# Mutating a nanobody against a Bacillota polyketide cyclase

The target is a Bacillota protein annotated as polyketide cyclase / dehydrase and lipid transport, possibly one domain of it.

Target: MATSTIQATFPCDIQKVWNMVTSLENISWRSDLCKIQVLTPTKFVEYTKEGYSTTFTITRTEPCQCWEFDMENNSIKGHWAGVFSYQNGKTTIIFTETVDAKKVLLKPFLKIYLKKQQLAYISDLKKALQN

Starting nanobody: QVQLVESGGGLVQAGGSLRLSCAASGRISSNYLMAWFRQAPGKEREFVAAVSWEGVTAYADSVKGRFTISRDNAKNTVFLQMNSLKPEDTAVYYCAAIPLFRLSTNPDDYDYWGQGTQVTVSS

Computed backbone of the complex, before any changes:
């Protein structure tokens, strides 16, 4: 099991950041995805450009404050929590992700997996919010 | 297009050593795991070892302590040092690559494969 937390600050109004992060319709800012399929109001599937899929179940939604979900695919299961705050014209997001590998052989790679995934996500989000 | 080419296989006595190499002909992203699989006659391909760009490794239990995987990112090459070889290590050894974000030991999930190199361990 591995846990990773990343923090990022954007010179954006909190509603703009919230809408970008939580949109299941506007995903063009995500460099890793080809589509999202919404299954229910709380469940969606992300498909990567390589055809890999991950199922997400939303467990908490507090607009402009907190968004949480569980995630699962063939290789991992986990939980993601995003906490949003606004001060002095800037929005700060703290992302905490916890994952475990379904195969013991993959456990050594979990920390690198999380680090690379979080850095790519934040990089994409920064580009999207700059216009 | 990436092509993977294995070398270094051969015939060796039990207890001996071999070093396999896997050269990539194209650029492989730093977001890929490189791995070795093996397939003995009449058996399925099985995971042997993997290494990330950063040098993090994982090994199947059957080879831990005897095999060492490494990679030279500048030369685009992956190695498998095989020590204390046993007759049950006899197999065709395949180099393979998978995106780290896929994180799997299932051979069907791997994007690139080499043609294989035979390793035969005699008693």
């Amino acid at each position: 099991m591995a846990t990773s937390t990343i923090q990022a600050t954007f010179p954006c109004d909190i509603q703009k950041v919230w809408n970008m992060v939580t949109s299941l319709e506007n995903i063009s800012w995500r460099s890793d995805l080809c589509k999202i399929q919404v299954l229910t109001p709380t469940k969606f599937v992300e498909y990567t450009k390589e055809g890999y899929s991950t199922t997400f179940t939303i467990t908490r939604t507090e607009p402009c404050q907190c968004w949480e979900f569980d995630m699962e695919n063939n290789s991992i299961k986990g939980h993601w929590a995003g906490v949003f705050s606004y001060q002095n014209g800037k929005t700060t997001i703290i992302f905490t992700e916890t994952v475990d590998a379904k195969k013991v052989l993959l456990k050594p790679f979990l920390k690198i997996y999380l680090k690379k995934q979080q850095l790519a996500y934040i990089s994409d989000l920064k580009k999207a919010l700059q216009n | 297009q990436v092509q993977l080419v294995e070398s270094g296989g051969g015939l060796v006595q039990a207890g001996g050593s071999l070093r396999l190499s896997c050269a990539a002909s194209g650029r492989i992203s730093s977001n890929y795991l490189m791995a070795w699989f093996r397939q003995a006659p009449g058996k399925e391909r099985e995971f042997v070892a993997a290494v990330s760009w950063e040098g993090v490794t994982a090994y199947a239990d059957s080879v831990k302590g005897r095999f060492t995987i490494s990679r030279d990112n500048a030369k685009n090459t992956v190695f498998l040092q095989m020590n204390s070889l046993k007759p049950e290590d006899t197999a065709v050894y395949y180099c393979a690559a998978i995106p780290l974000f896929r994180l799997s030991t299932n051979p069907d999930d791997y994007d690139y494969w080499g043609q294989g190199t035979q390793v035969t361990v005699s008693s």

The site centres on a helical, largely hydrophobic stretch of the target: L105, L106, P108, F109, L110, I112, Y113, K116 and Q117. Strand residues Y52 and I76 and loop residues E50, S75 and K103 complete it. Numbering runs sequentially along each chain, without an antibody scheme.

All structures and binding outcomes here are computed predictions, and none comes from an assay. Mutations are always in the nanobody, and each mutant is compared with its parent, the best design so far.

## L33R + L103G

L33 in CDR1 rests on target F109. L103 in CDR3 touches target L106 and F109, and its backbone hydrogen-bonds to target S75. What happens with arginine and glycine?

Result: The mutant is expected to reduce affinity. R33 still meets F109, but G103 only grazes the target, and the hydrogen bond from binder R102 to S75 disappears too. Removing a well-packed leucine is a plausible cause, though the new charge may contribute.

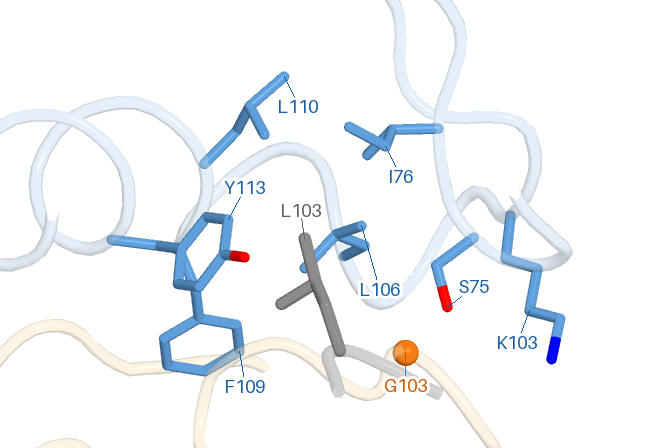
L103G near target S75, L106 and F109, with the old side chain gray, the new one orange and target residues blue. Dashes in these pictures mark polar contacts in a single prediction; the discussion ignores those that don't recur across predictions.

## E54N + A58W

In CDR2, E54 touches target I112 and forms a salt bridge with target K116, while A58 lies against target F109. How do a neutral amide and a large ring fare?

Result: Affinity is predicted to fall. N54 loses the salt bridge. W58 spreads over target V104, L105, P108 and F109, but the pose shifts, trading old contacts for new ones. Tryptophan may be too bulky here.

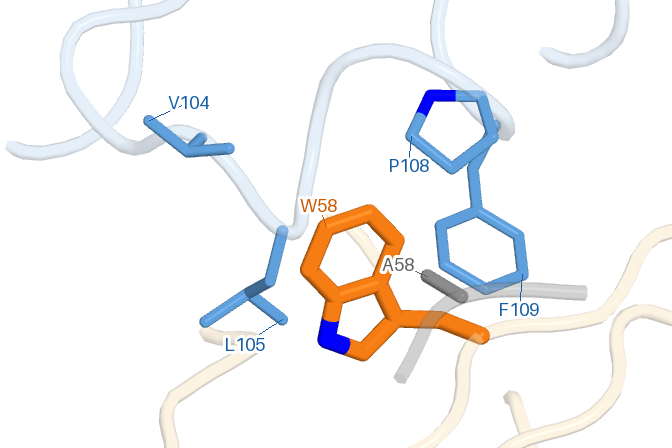
A58W beside target V104, L105, P108 and F109.

## R102I + T105I

In CDR3, R102 leans on target Y52 and bonds to target S75 through its backbone. T105 touches target L105 and L106. What does isoleucine do at both positions?

Result: This pair is expected to enhance affinity and becomes the parent. Both positions keep their contacts, and binder D109 now reaches target Y52. Nonpolar side chains probably suit these aromatic and leucine partners better, though the two contributions cannot be separated.

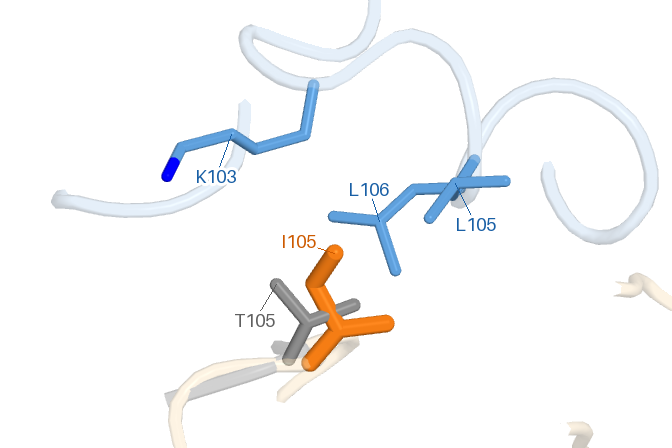
T105I beside target K103, L105 and L106.

## S30Q + L103M + I105F

The backbone of CDR1 residue S30 bonds to target K116. L103 now touches target L106, F109 and Y113, and I105 touches target L105 and L106. How do larger side chains compare?

Result: The prediction is reduced affinity. Q30 keeps the bond, M103 adds target L110 and F105 adds target F109, while binder D109 leaves target Y52. Wider contact need not mean a better fit, and the cause remains unclear.

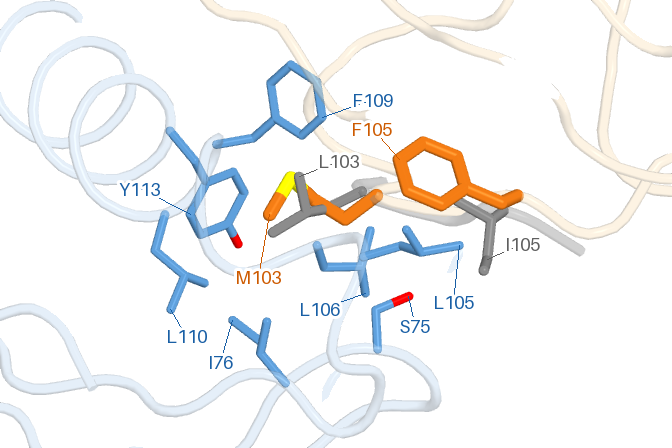
L103M and I105F near target L105, L106, F109, L110 and Y113.

## A50S + L100F + D111V

A50 in CDR2 touches target F109. In CDR3, L100 rests on target I112 and Y113, and D111 skims target Y52. What follows from changing all three?

Result: Expected affinity is about the same, and the parent stays. S50 nearly loses F109, F100 trades I112 for target K116, and V111 remains peripheral. Small gains and losses may cancel.

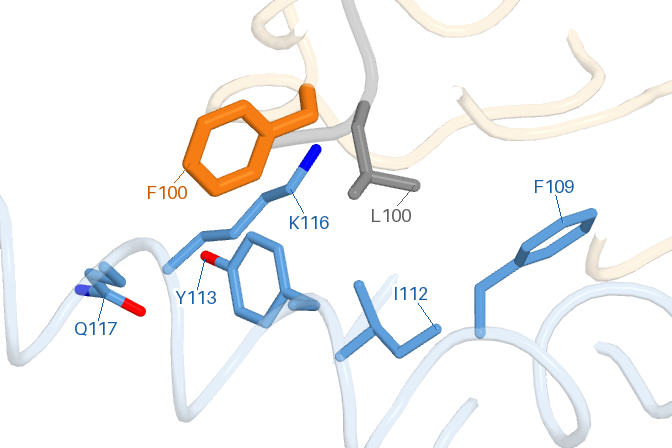
L100F near target I112, Y113 and K116.

## S52P + L100I + I102T

S52 in CDR2 touches target F109, L100 touches target I112 and Y113, and I102 contacts target Y52 and S75. What do proline, isoleucine and threonine bring?

Result: Together they are expected to reduce affinity. P52 adds I112 and I100 adds target K116, but T102 lacks the S75 bond. Binder E54 loses its salt bridge and binder V56 leaves F109, suggesting that proline disturbs CDR2.

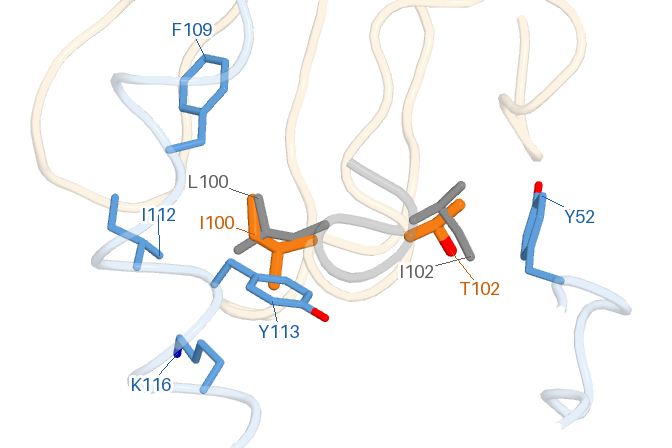
L100I and I102T near target Y52, I112, Y113 and K116.

## S52Y + V56L + I102M

S52 and its CDR2 neighbour V56 share target F109, with V56 also touching target P108. I102 sits on target Y52. What is the effect of tyrosine, leucine and methionine?

Result: Predicted affinity drops sharply. The new tyrosine stretches to target I112 and K116, and binder S30 and E54 both lose their bonds to that lysine, perhaps crowded out. L56 also loses P108, and M102 lacks the bond to target S75.

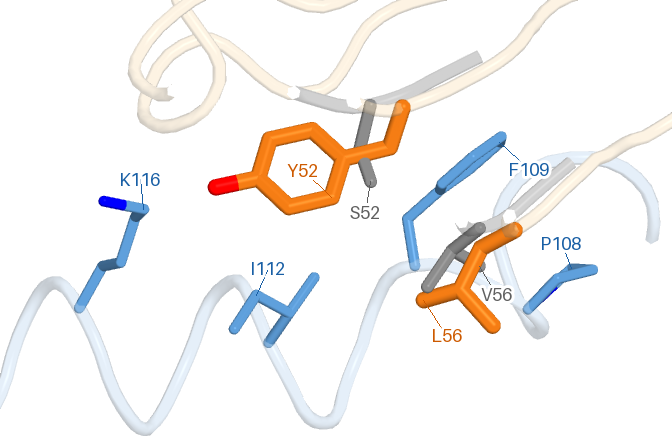
S52Y and V56L near target P108, F109, I112 and K116.

## E54D + Y59F

E54 pairs with target K116, while Y59 in CDR2 only brushes target L105. How do two conservative substitutions behave?

Result: They are expected to reduce affinity. D54 still touches target I112 but makes no salt bridge, and F59 stays marginal. Aspartate keeps the charge but is probably too short to reach the lysine, although it is not tested alone.

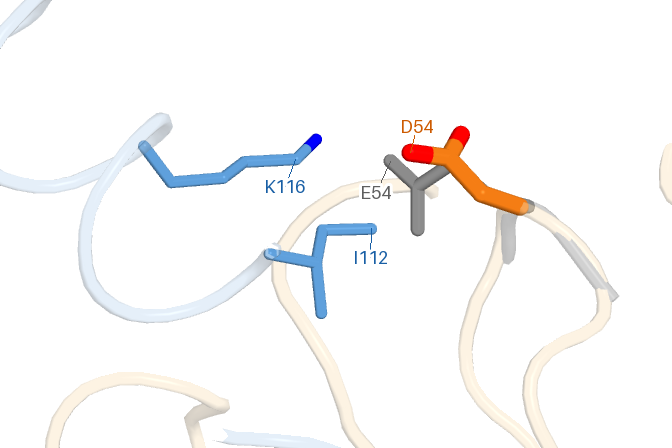
E54D beside target I112 and K116.

## S52E + T57D + D111E

S52 touches target F109, T57 in CDR2 grazes target P108 and F109, and D111 has little contact. What does extra negative charge do?

Result: Little change in affinity is expected, so the parent is kept. E52 adds target I112, while D57 and E111 stay at the edge. Binder E54 loses its salt bridge, so that bond appears dispensable in some settings, perhaps because nearby acids still attract target K116.

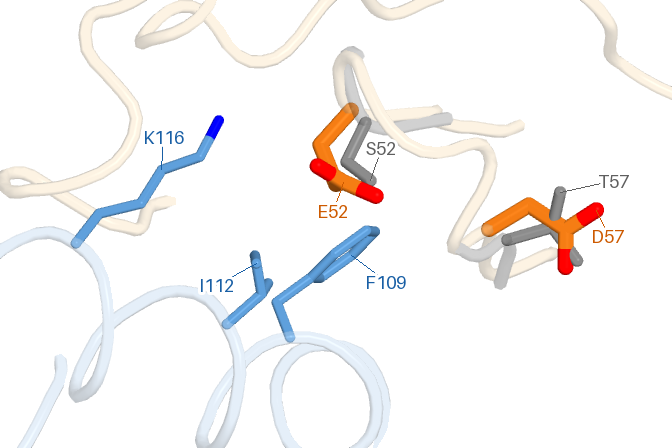
S52E and T57D near target F109, I112 and K116.

## E54Y + F101V + L103W

E54 contacts target I112 and K116. In this parent, CDR3 residue F101 touches target T48, and L103 sits among target L106, F109 and Y113. What happens when aromatic rings are redistributed?

Result: A large reduction in affinity is predicted. The complex cannot be modelled reliably, so no new contacts can be trusted. Crowding at 103, the lost acid and the lost phenylalanine are all candidates.

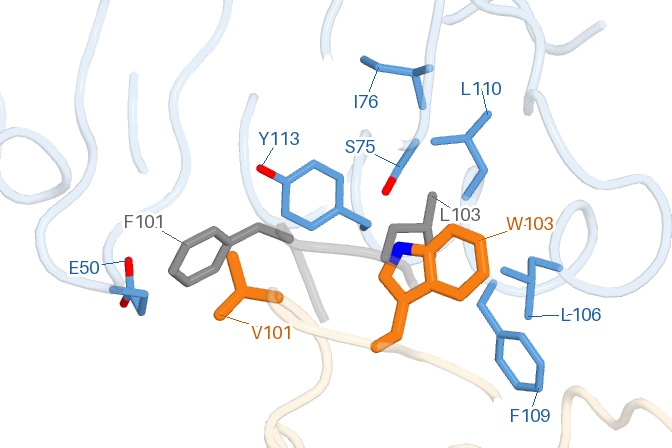
L103W and F101V, with target S75, L106, F109 and Y113 among the residues drawn.

## S52A + A58S + L100I

S52 and A58 both touch target F109, and L100 touches target I112 and Y113. How do these subtle swaps add up?

Result: The mutant is expected to enhance affinity and takes over as parent. A52 and S58 keep F109, and S58 gains a hydrogen bond to the backbone of target L105. I100 retains only I112. The new bond, made with little added bulk, is a plausible but unproven explanation.

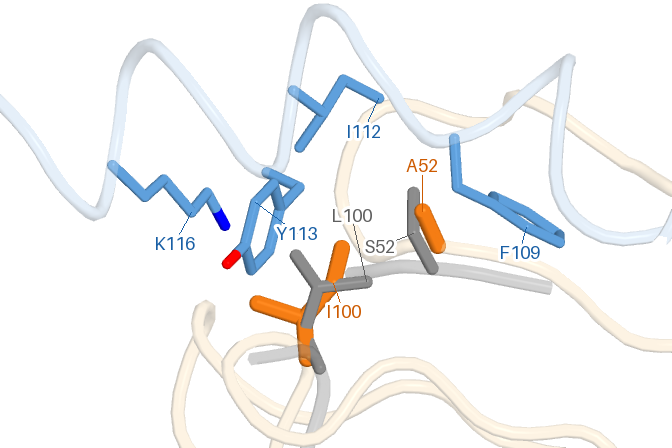
L100I and S52A near target F109, I112, Y113 and K116.

## L33Y + V56I + S58V

L33, V56 and S58 all meet target F109. V56 also touches target P108 and I112, and S58 bonds to target L105. How does more bulk here play out?

Result: Affinity is expected to fall steeply. Y33 and I56 keep the same partners, but V58 cannot make serine's hydrogen bond, and binder L103 loses target L106. The space around F109 may be overfilled.

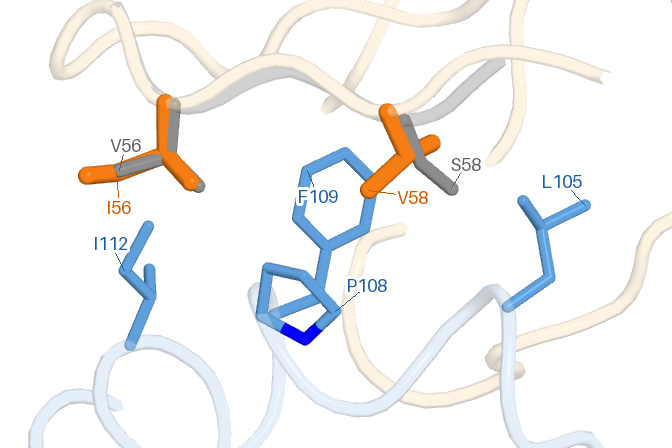
V56I and S58V beside target L105, P108, F109 and I112.

## F101D + L103Y

F101 now lies on target K116 and Q117, and L103 touches target L106, F109 and Y113. What do aspartate and tyrosine offer?

Result: The pair is expected to reduce affinity greatly. D101 makes hardly any contact. Y103 extends to target I76, A101 and L110 and bonds to the backbone of target L106, but the backbone bond to target S75 is gone. Losing the ring at 101, straining the fit at 103, or both could be responsible.

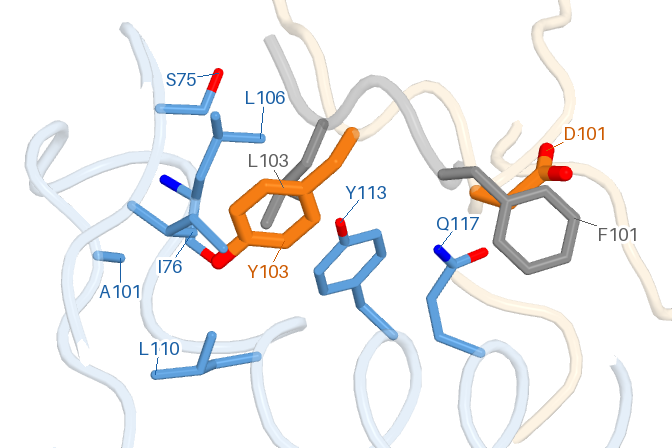
L103Y and F101D near target S75, I76, L106, Y113 and Q117.

## S30G + I102P

S30 bonds to target K116 through its backbone, and I102 touches target E50 and Y52. How do glycine and proline affect these loops?

Result: Lower affinity is predicted. G30 preserves the bond, while P102 keeps Y52 but loses E50. Reduced packing or altered loop flexibility may explain the decline.

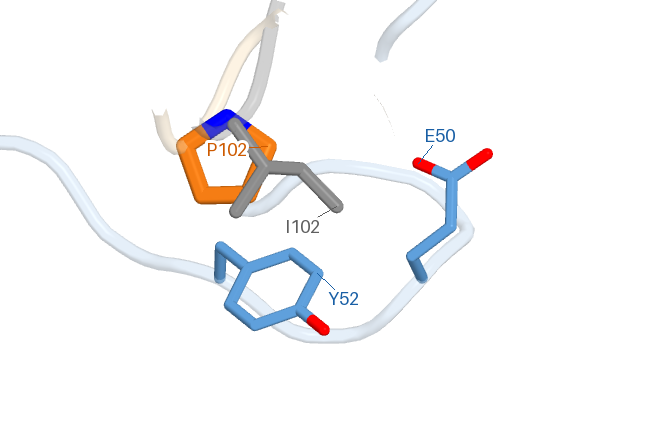
I102P beside target E50 and Y52.

## S30Y + A50I + V56A

S30 bonds to target K116, A50 touches target F109, and V56 spans target P108, F109 and I112. What if two grow and one shrinks?

Result: Expected affinity is essentially unchanged, and the parent stands. Y30 adds packing against K116, I50 keeps F109, and A56 gives up P108 and I112. These changes may offset one another.

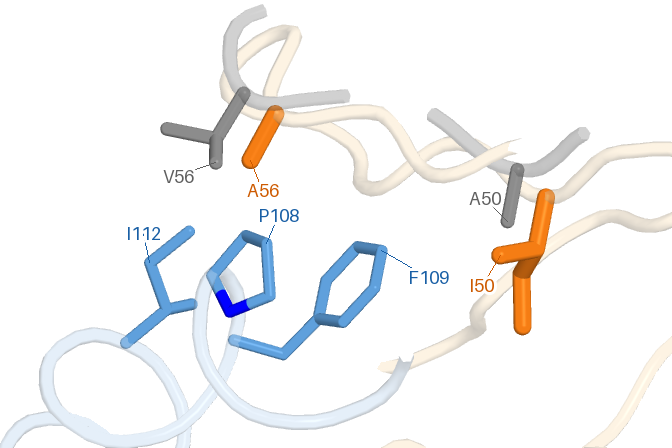
V56A and A50I beside target P108, F109 and I112.

## The final design

The best design carries S52A + A58S + L100I + R102I + T105I. Its modelled interface is confident, and it is expected to enhance affinity greatly over the start.

Final nanobody: QVQLVESGGGLVQAGGSLRLSCAASGRISSNYLMAWFRQAPGKEREFVAAVAWEGVTSYADSVKGRFTISRDNAKNTVFLQMNSLKPEDTAVYYCAAIPIFILSINPDDYDYWGQGTQVTVSS

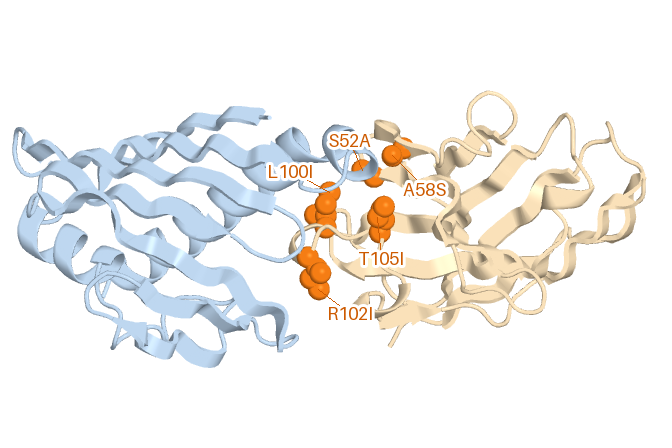
The final complex, with the target pale blue, the nanobody pale orange and side chains that differ from the start as orange spheres.

## What this target wants

The predictions favor compact side chains around target F109: binder L33, A50, A52, V56 and S58, the last also bonding to the backbone of target L105. In CDR3, they favor I100 against target I112, F101 against target K116 and Q117, I102 against target Y52, and I105 against target L105 and L106. Binder L103 joins the target's L106, F109 and Y113 to a backbone bond with S75, and every mutant replacing it is predicted to bind more weakly.

Near target K116, the models favor glutamate at binder position 54, though its salt bridge is not always essential. The backbone bond from binder position 30 survives varied side chains.

They argue against large aromatics at binder positions 33, 52, 58 and 103, and against proline at 52 or 102. Because every mutant combines mutations, these preferences are inferences, but close fit appears to matter more than extra contacts.